Side-chain swaps in a minibinder against a HicA family toxin

The target is a type II toxin-antitoxin system HicA family toxin from Actinomycetes, or possibly one domain of it.

Target sequence: MKARDFLKVLRVAGWTPGRTVGSHTKWQCPGDIHTVPVPDGHRMISPGVIRSVTARIDGCDCSTDPKDKKEASK

Starting binder sequence: GNEKEIEVKGVIFYYDVDEPYLDIEMPKKYAKKVKKIAKKFAKKHDIDIEIEDNKIALDMFGKKGKYSKKDVIKLRKEIIKKVKKIIKKQ

Predicted complex (target, then binder):
Amino acid sequence: MKARDFLKVLRVAGWTPGRTVGSHTKWQCPGDIHTVPVPDGHRMISPGVIRSVTARIDGCDCSTDPKDKKEASK
Amino acid sequence: GNEKEIEVKGVIFYYDVDEPYLDIEMPKKYAKKVKKIAKKFAKKHDIDIEIEDNKIALDMFGKKGKYSKKDVIKLRKEIIKKVKKIIKKQ
Repeated sequence: MKARDFLKVLRVAGWTPGRTVGSHTKWQCPGDIHTVPVPDGHRMISPGVIRSVTARIDGCDCSTDPKDKKEASK
Repeated sequence: GNEKEIEVKGVIFYYDVDEPYLDIEMPKKYAKKVKKIAKKFAKKHDIDIEIEDNKIALDMFGKKGKYSKKDVIKLRKEIIKKVKKIIKKQ
């Protein structure tokens, strides 16, 4: 998958890019609690990385929705 | 901090101590040997690999994200050691 297309997936999910080291950028979840490294310094991203990062996106409950932030206070 | 850059004979290793990856950049003279080692290592340990020009990305999430931080540290040390051995062998 092209890195450009996968980065759109991250942005649509509310994730934001942080620091870059080598060819990896540390992306942050909407709540700034979780991070995931993405090799966006390459033109293509391997299917295994896509699956692993997507699983982290799907597993993240941290959104800017006020309802979700109430969950963190339990 | 946690960001590391290690250079040995023009081969550069980039990583963050706490993240499941290693980037390798190398000059043309080591490219063939380093790529071969990285591909073999990635296949053996089920690591995701992407190669573009003289850059290699190794992503060590593992099957279903099973690699722990401890596993990543061990794997990263192992591949760096293998690459260092080959490029120092003259």

All structures and outcomes here are computed predictions, and nothing has been measured.

The first design carries E50F. Think of this swap as a large downgrade to predicted binding relative to the starting binder, which remains the running best. Binder Glu50, on strand 4, lies against target His42 and Met44. Phenylalanine keeps both neighbours and reaches target Ile45 and Ser46, but elsewhere binder Glu19 and Pro20 lose touch with target Lys26 and Pro37, respectively. The bulky ring may gain its contacts by shifting the rest of the binder.

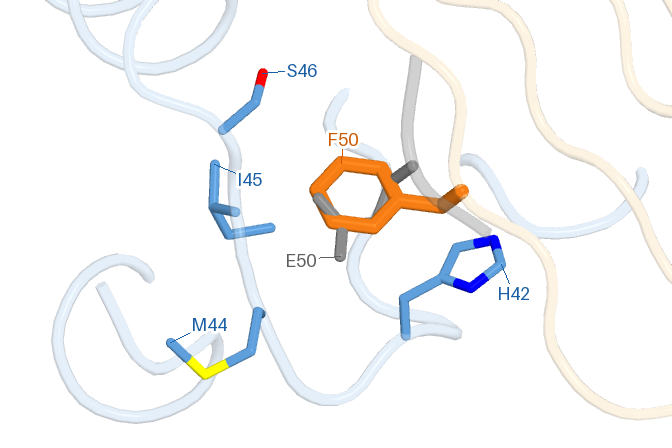
E50F beside target His42, Met44, Ile45 and Ser46, with the old side chain in gray, the new one in orange and target residues in blue. Throughout, dashed lines are the polar contacts of just the one model drawn; a bond that most other predictions lack is treated as absent in the text.

The K55R variant, modelled in complex with the target, is seemingly no different as a binder. On strand 5, arginine preserves the lysine's contact with target His42 and its hydrogen bond to the backbone of target Gly41. It adds a hydrogen bond to target Ser23, while binder Glu52 slips off target His42. Gain and loss may cancel, and the swap is not kept.

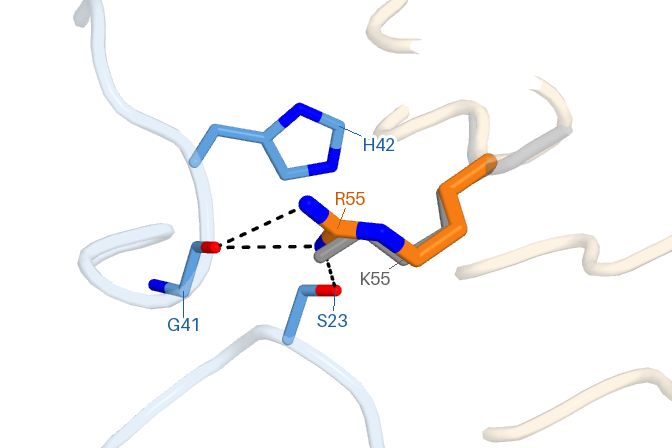
K55R with target Ser23, Gly41 and His42.

The predicted interaction between the target and the A57E variant suffers greatly. Binder Ala57, on strand 5, rests against target His42, and with glutamate there the binder cannot be placed reliably. A spot that accommodates a methyl group plausibly lacks room for a longer, charged side chain.

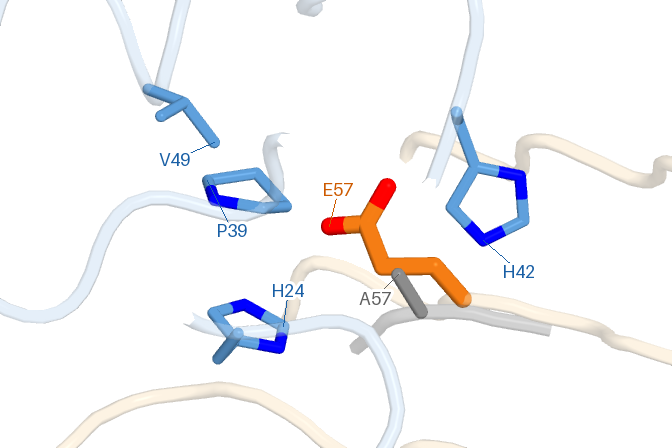
A57E with target His24, Pro39, His42 and Val49.

E3H+E50D+E52I, compared with the running best, is predicted to reduce affinity sharply. Binder Glu3, on strand 1, ordinarily touches target Val21 and forms a salt bridge with target Arg19. On strand 4, binder Glu50 and Glu52 both meet target His42, and Glu52 hydrogen bonds to the backbone of target Arg43. The variant yields no dependable complex, and the loss cannot be assigned to any one swap.

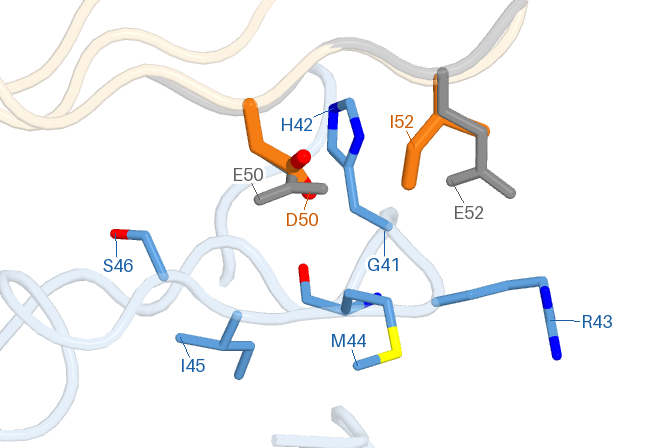
E52I and E50D, laid onto the earlier design's pose, with the target stretch from Gly41 to Ser46.

In mutant Y21F, predicted target binding is enhanced. Binder Tyr21, on strand 3, sits against target His24 and Pro37, and phenylalanine contacts target Val21 as well. Target Lys26 also exchanges its salt bridge with binder Glu19 for one with binder Glu3. Only a hydroxyl has been removed, which suggests that this patch prefers a wholly nonpolar ring. This design becomes the running best.

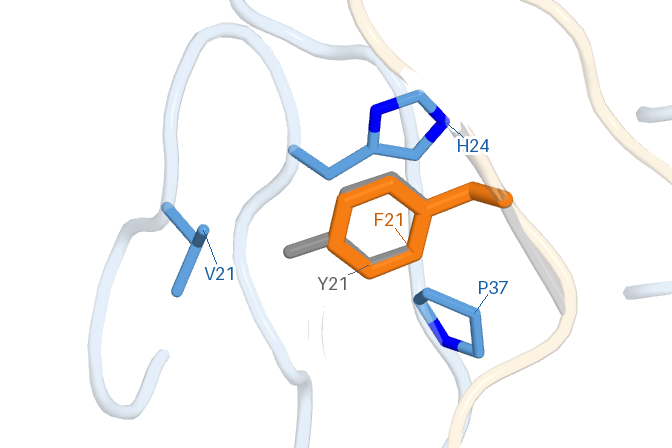
Y21F with target Val21, His24 and Pro37.

Variant F21I behaves in the prediction as a compromised binder. Isoleucine still meets target His24 and Pro37 but gives up target Val21, and binder Glu3 no longer lies against target Arg19. Hydrophobicity alone appears insufficient, perhaps because a short, branched side chain cannot span the surface that the ring covers. Binder Phe21 stays.

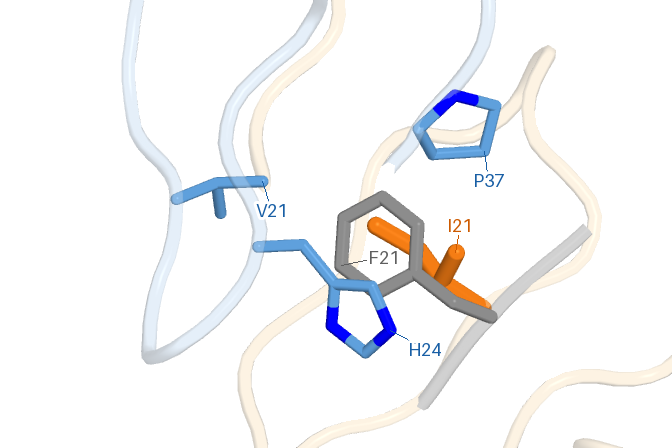
F21I with target Val21, His24 and Pro37.

Think of E3P+E50N+D59N as a downgrade to computed binding. Binder Pro3 retains contact with target Val21 but forfeits the glutamate's salt bridges to target Arg19 and Lys26, and binder Asp16 loses its own bridge to that lysine. Binder Asn50 forms hydrogen bonds with target His42, Ser46 and the Met44 backbone. On strand 5, binder Asn59 keeps the aspartate's hydrogen bond to target His24 and adds one to the backbone of target Pro37, but stops nestling against target His24, Pro39 and Val49. The lost charge pairing and packing may outweigh the new hydrogen bonds, although the effects of the swaps cannot be separated.

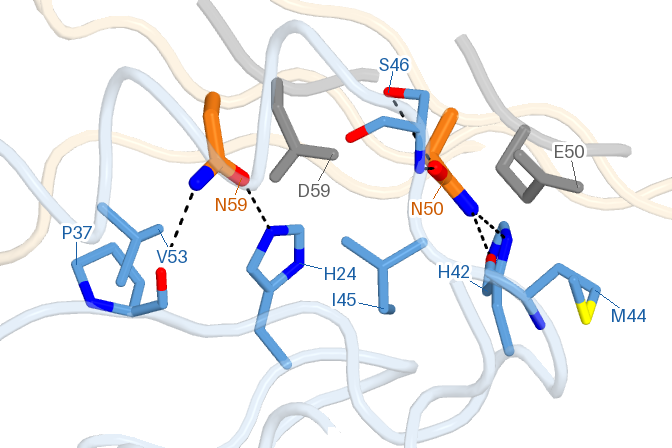
E50N and D59N with target His24, Pro37, His42, Met44 and Ser46.

The E52H+D59F+F61W variant, modelled with the target, is seemingly a far weaker binder. In the running best, binder Glu52 and Asp59 hydrogen bond to the target's Arg43 backbone and His24, respectively. Binder Phe61 extends from a loop to lie among target Val36, Pro37, Ser52, Val53 and Arg56. The variant's placement is too uncertain for its contacts to be read. Crowding by the larger rings and loss of polar contacts are both possible causes.

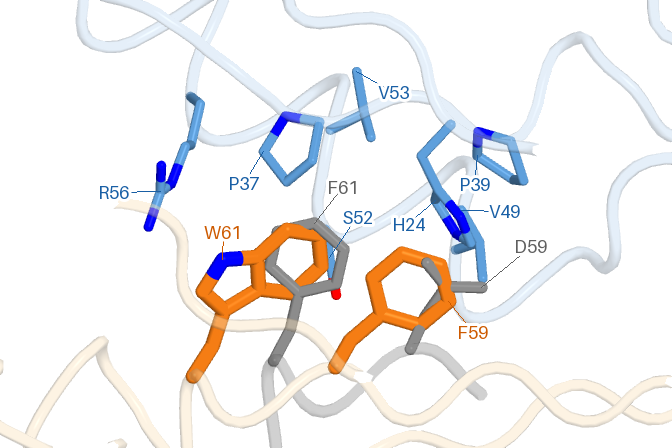
F61W and D59F with target His24, Pro37, Pro39, Val49, Ser52, Val53 and Arg56.

The modelled interaction between the target and the F21H variant suffers. Like phenylalanine, histidine touches target Val21, His24 and Pro37, and it adds a hydrogen bond to that His24. Binder strand 4 gains hydrogen bonds to the target backbone, but binder Glu3 loses its bridge to target Lys26 and binder Glu50 leaves target Met44. As with tyrosine, a polar group on the ring seems to suit this patch less well, even when it finds a partner.

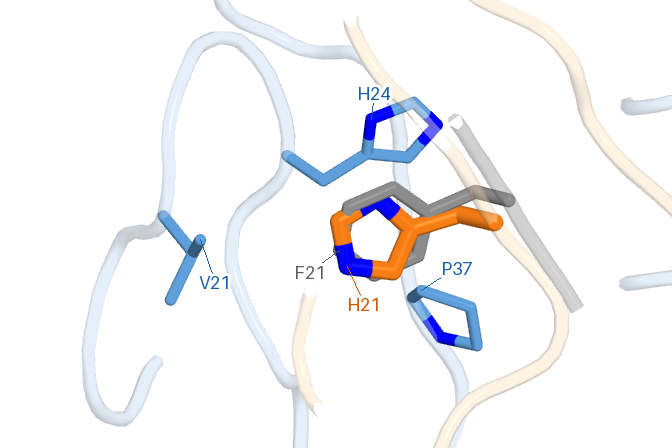
F21H with target Val21, His24 and Pro37.

E19K+F21L+E50P is predicted to reduce affinity far below that of the running best. Binder Glu19, in a loop, touches target Lys26 and Pro37 and hydrogen bonds to target Thr35. The design reverses that charge, removes the ring beside target Val21 and puts proline, which often disrupts sheets, into strand 4. No trustworthy complex emerges, and any of these changes could contribute.

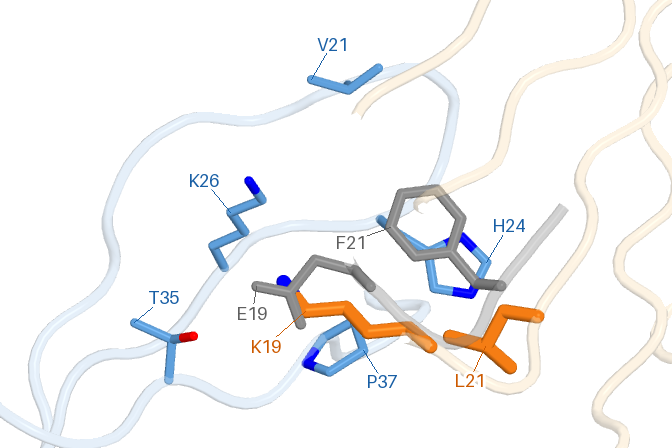
F21L and E19K with target Val21, His24, Lys26, Thr35 and Pro37.

In the single mutant E19K, expected target binding is greatly diminished. The binder again finds no reliable position, so this swap is damaging even without its earlier companions. A likely reason is that lysine brings a positive charge next to target Lys26 and, unlike glutamate, cannot accept a hydrogen bond from target Thr35.

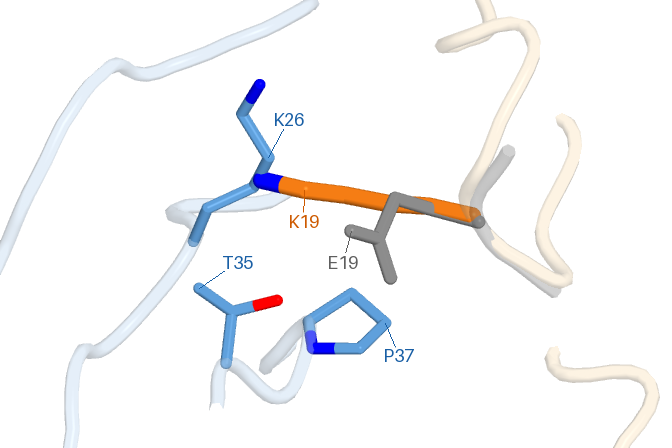
E19K, laid onto the earlier design's pose, with target Lys26, Thr35 and Pro37.

Variant E52L is computed to behave as a severely compromised binder. Leucine stays against target His42 but loses the glutamate's contact with target Arg43, including the hydrogen bond to its backbone. Binder Lys55 also releases the backbone of target Gly41. This target loop appears to need polar partners for its main chain, a role that a hydrocarbon side chain cannot fill.

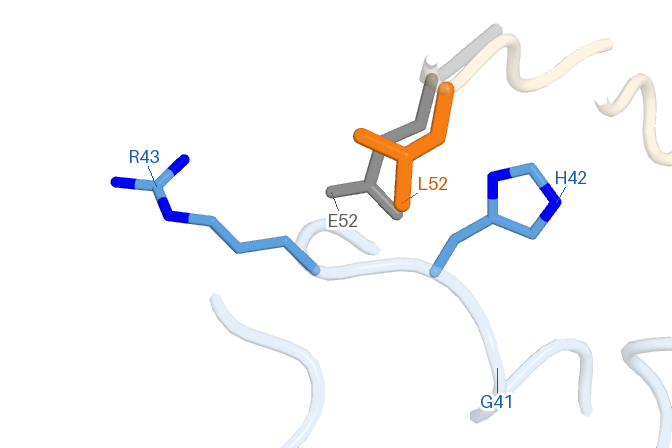
E52L with target Gly41, His42 and Arg43.

Think of E50F, now made on the design carrying Y21F, as a downgrade to predicted binding. The ring touches target His42 and Met44 just as glutamate does. Although binder Glu52 gains a hydrogen bond to target His42, binder Ala57 parts from that histidine, binder Lys55 loses its bond to target Gly41, and binder Glu3 loses its bridge to target Lys26. In both backgrounds, bulk here seems to unsettle other contacts.

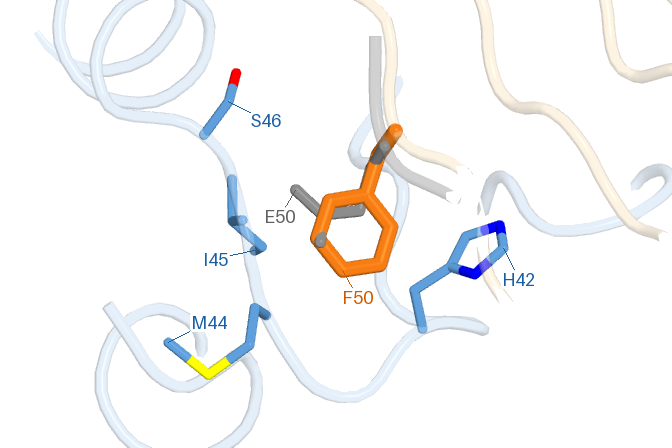
E50F with target His42, Met44, Ile45 and Ser46.

The E19Y variant, modelled in complex with the target, is seemingly a stronger binder. Tyrosine preserves the glutamate's contacts with target Lys26 and Pro37 and its hydrogen bond to target Thr35, and now also lies against that threonine. Binder Lys55 gains contact with target His42. A negative charge is evidently dispensable here, and the ring probably helps by adding surface while retaining a polar tip. The running best now carries E19Y+Y21F.

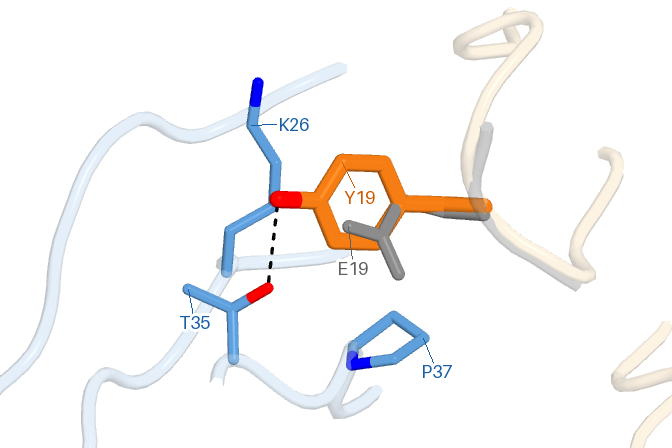
E19Y with target Lys26, Thr35 and Pro37.

The computed interaction between the target and the E3D+F21Q+D48Q variant suffers heavily. These swaps shorten the acid that pairs with target Arg19 and Lys26, replace the ring of binder Phe21 with a polar chain, and neutralise binder Asp48, which lies on strand 4 against target Gly48 and Val49. The resulting complex is too doubtful to interpret. Earlier swaps make F21Q a reasonable suspect, but this design does not isolate it.

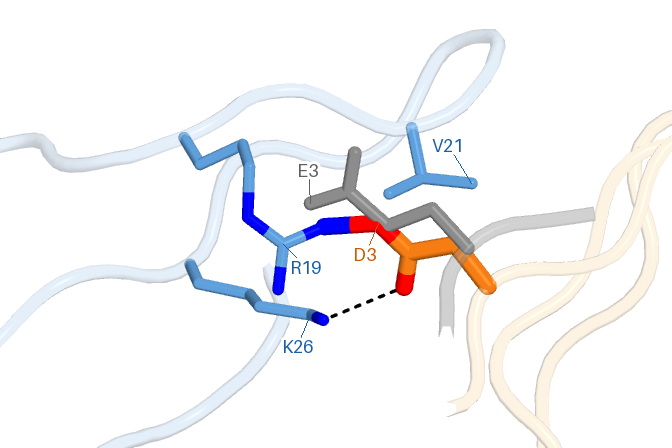
E3D with target Arg19, Val21 and Lys26.

I12T+K35R+E50N, compared with the running best, is predicted to enhance affinity. Binder positions 12, on strand 2, and 35, on helix 1, make no lasting contact with the target before or after. Where binder Glu50 simply rests against target His42 and Met44, asparagine hydrogen bonds to the histidine and to the methionine's backbone. Binder Glu52 also gains a bond to that backbone, and binder Asp53 forms a salt bridge with target Arg43. A compact amide may fit this loop well, but E50N is not tested alone and also appears in the unfavourable E3P+E50N+D59N design. The credit therefore belongs to the set, and all three swaps are carried forward.

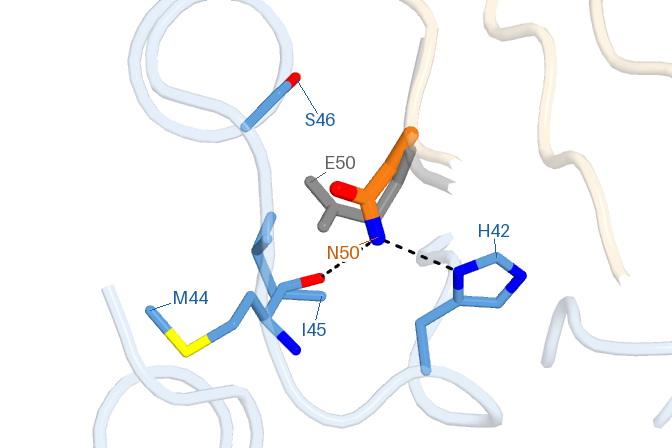
E50N with target His42, Met44, Ile45 and Ser46.

In mutant E25H, predicted target binding is preserved. Binder Glu25, on strand 3, only grazes target Ser23, whereas histidine hydrogen bonds to it and leans on target Gly22. The added contacts bring no clear benefit, for reasons the structure does not reveal, and the running best is unchanged.

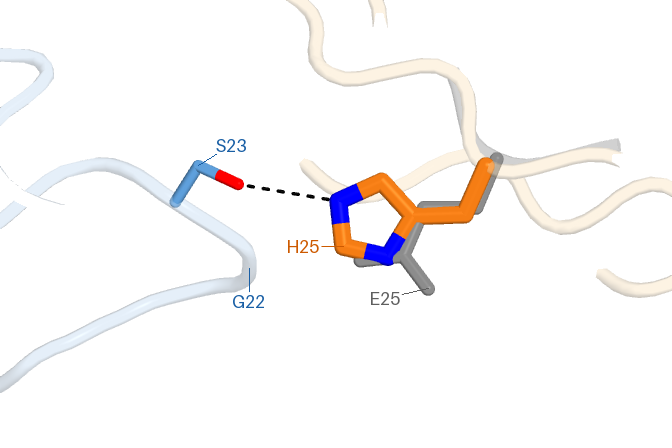
E25H with target Gly22 and Ser23.

Variant N54G is expected to behave as a binder equivalent to the running best. Neither residue at this binder loop position engages the target consistently. Neighbouring binder Asp53 loses its salt bridge with target Arg43, while binder Phe61 gains contact with target Val49, possibly an even trade. The swap is not adopted.

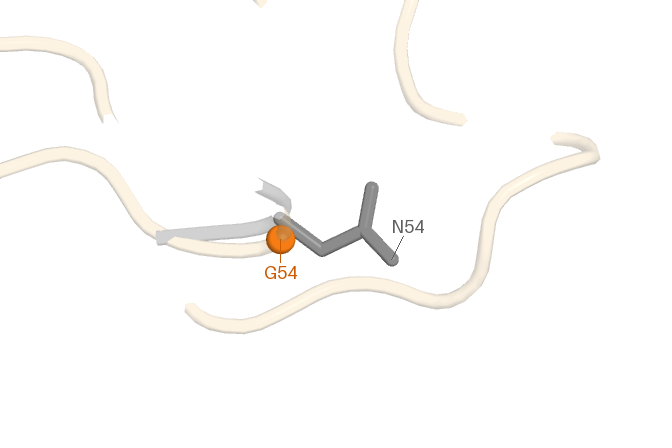
N54G, with no target residue close enough to be drawn.

The best design overall is I12T+E19Y+Y21F+K35R+E50N. It is predicted to bind far better than the starting binder, and its interface is modelled with confidence.

Final binder sequence: GNEKEIEVKGVTFYYDVDYPFLDIEMPKKYAKKVRKIAKKFAKKHDIDINIEDNKIALDMFGKKGKYSKKDVIKLRKEIIKKVKKIIKKQ

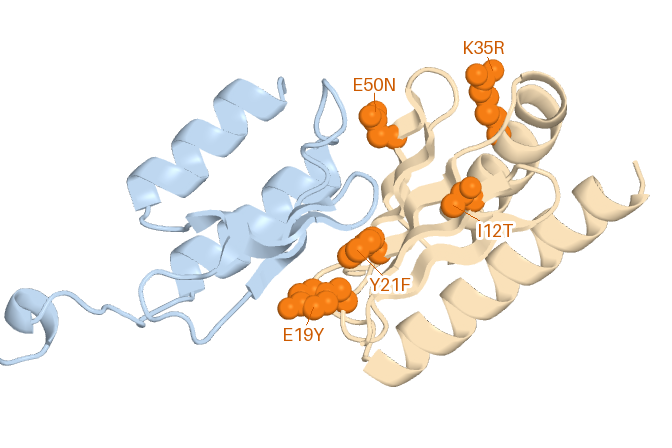
The whole final complex, with the target in pale blue, the binder in pale orange and the side chains that differ from the start as orange spheres.

The predictions favour a binder that gathers aromatic side chains around target Pro37. Binder position 21 does best with a nonpolar phenylalanine ring that also reaches target Val21 and His24, and position 19 with a tyrosine that both covers and hydrogen bonds to target Thr35. Binder Phe61 carries this surface onto the target helix. Along the target loop from Gly41 to Met44, the favoured binder residues are mostly polar: Glu52 and Lys55 for backbone hydrogen bonds, Asn50 as part of its set of swaps, and Asp53 opposite target Arg43, with a small Ala57 against target His42. The best design also retains binder Glu3 and Asp16 facing the target's Arg19 and Lys26, and binder Asp23 and Asp59 bonded to target His24, although no single swap tests these acids or Phe61.

The predictions disfavour lysine at binder position 19, a polar ring or a short branched chain at 21, phenylalanine at 50, leucine at 52 and glutamate at 57. They also suggest that an added contact is not enough by itself, and that a swap is most promising when it matches the local chemistry and keeps the contacts its position already makes.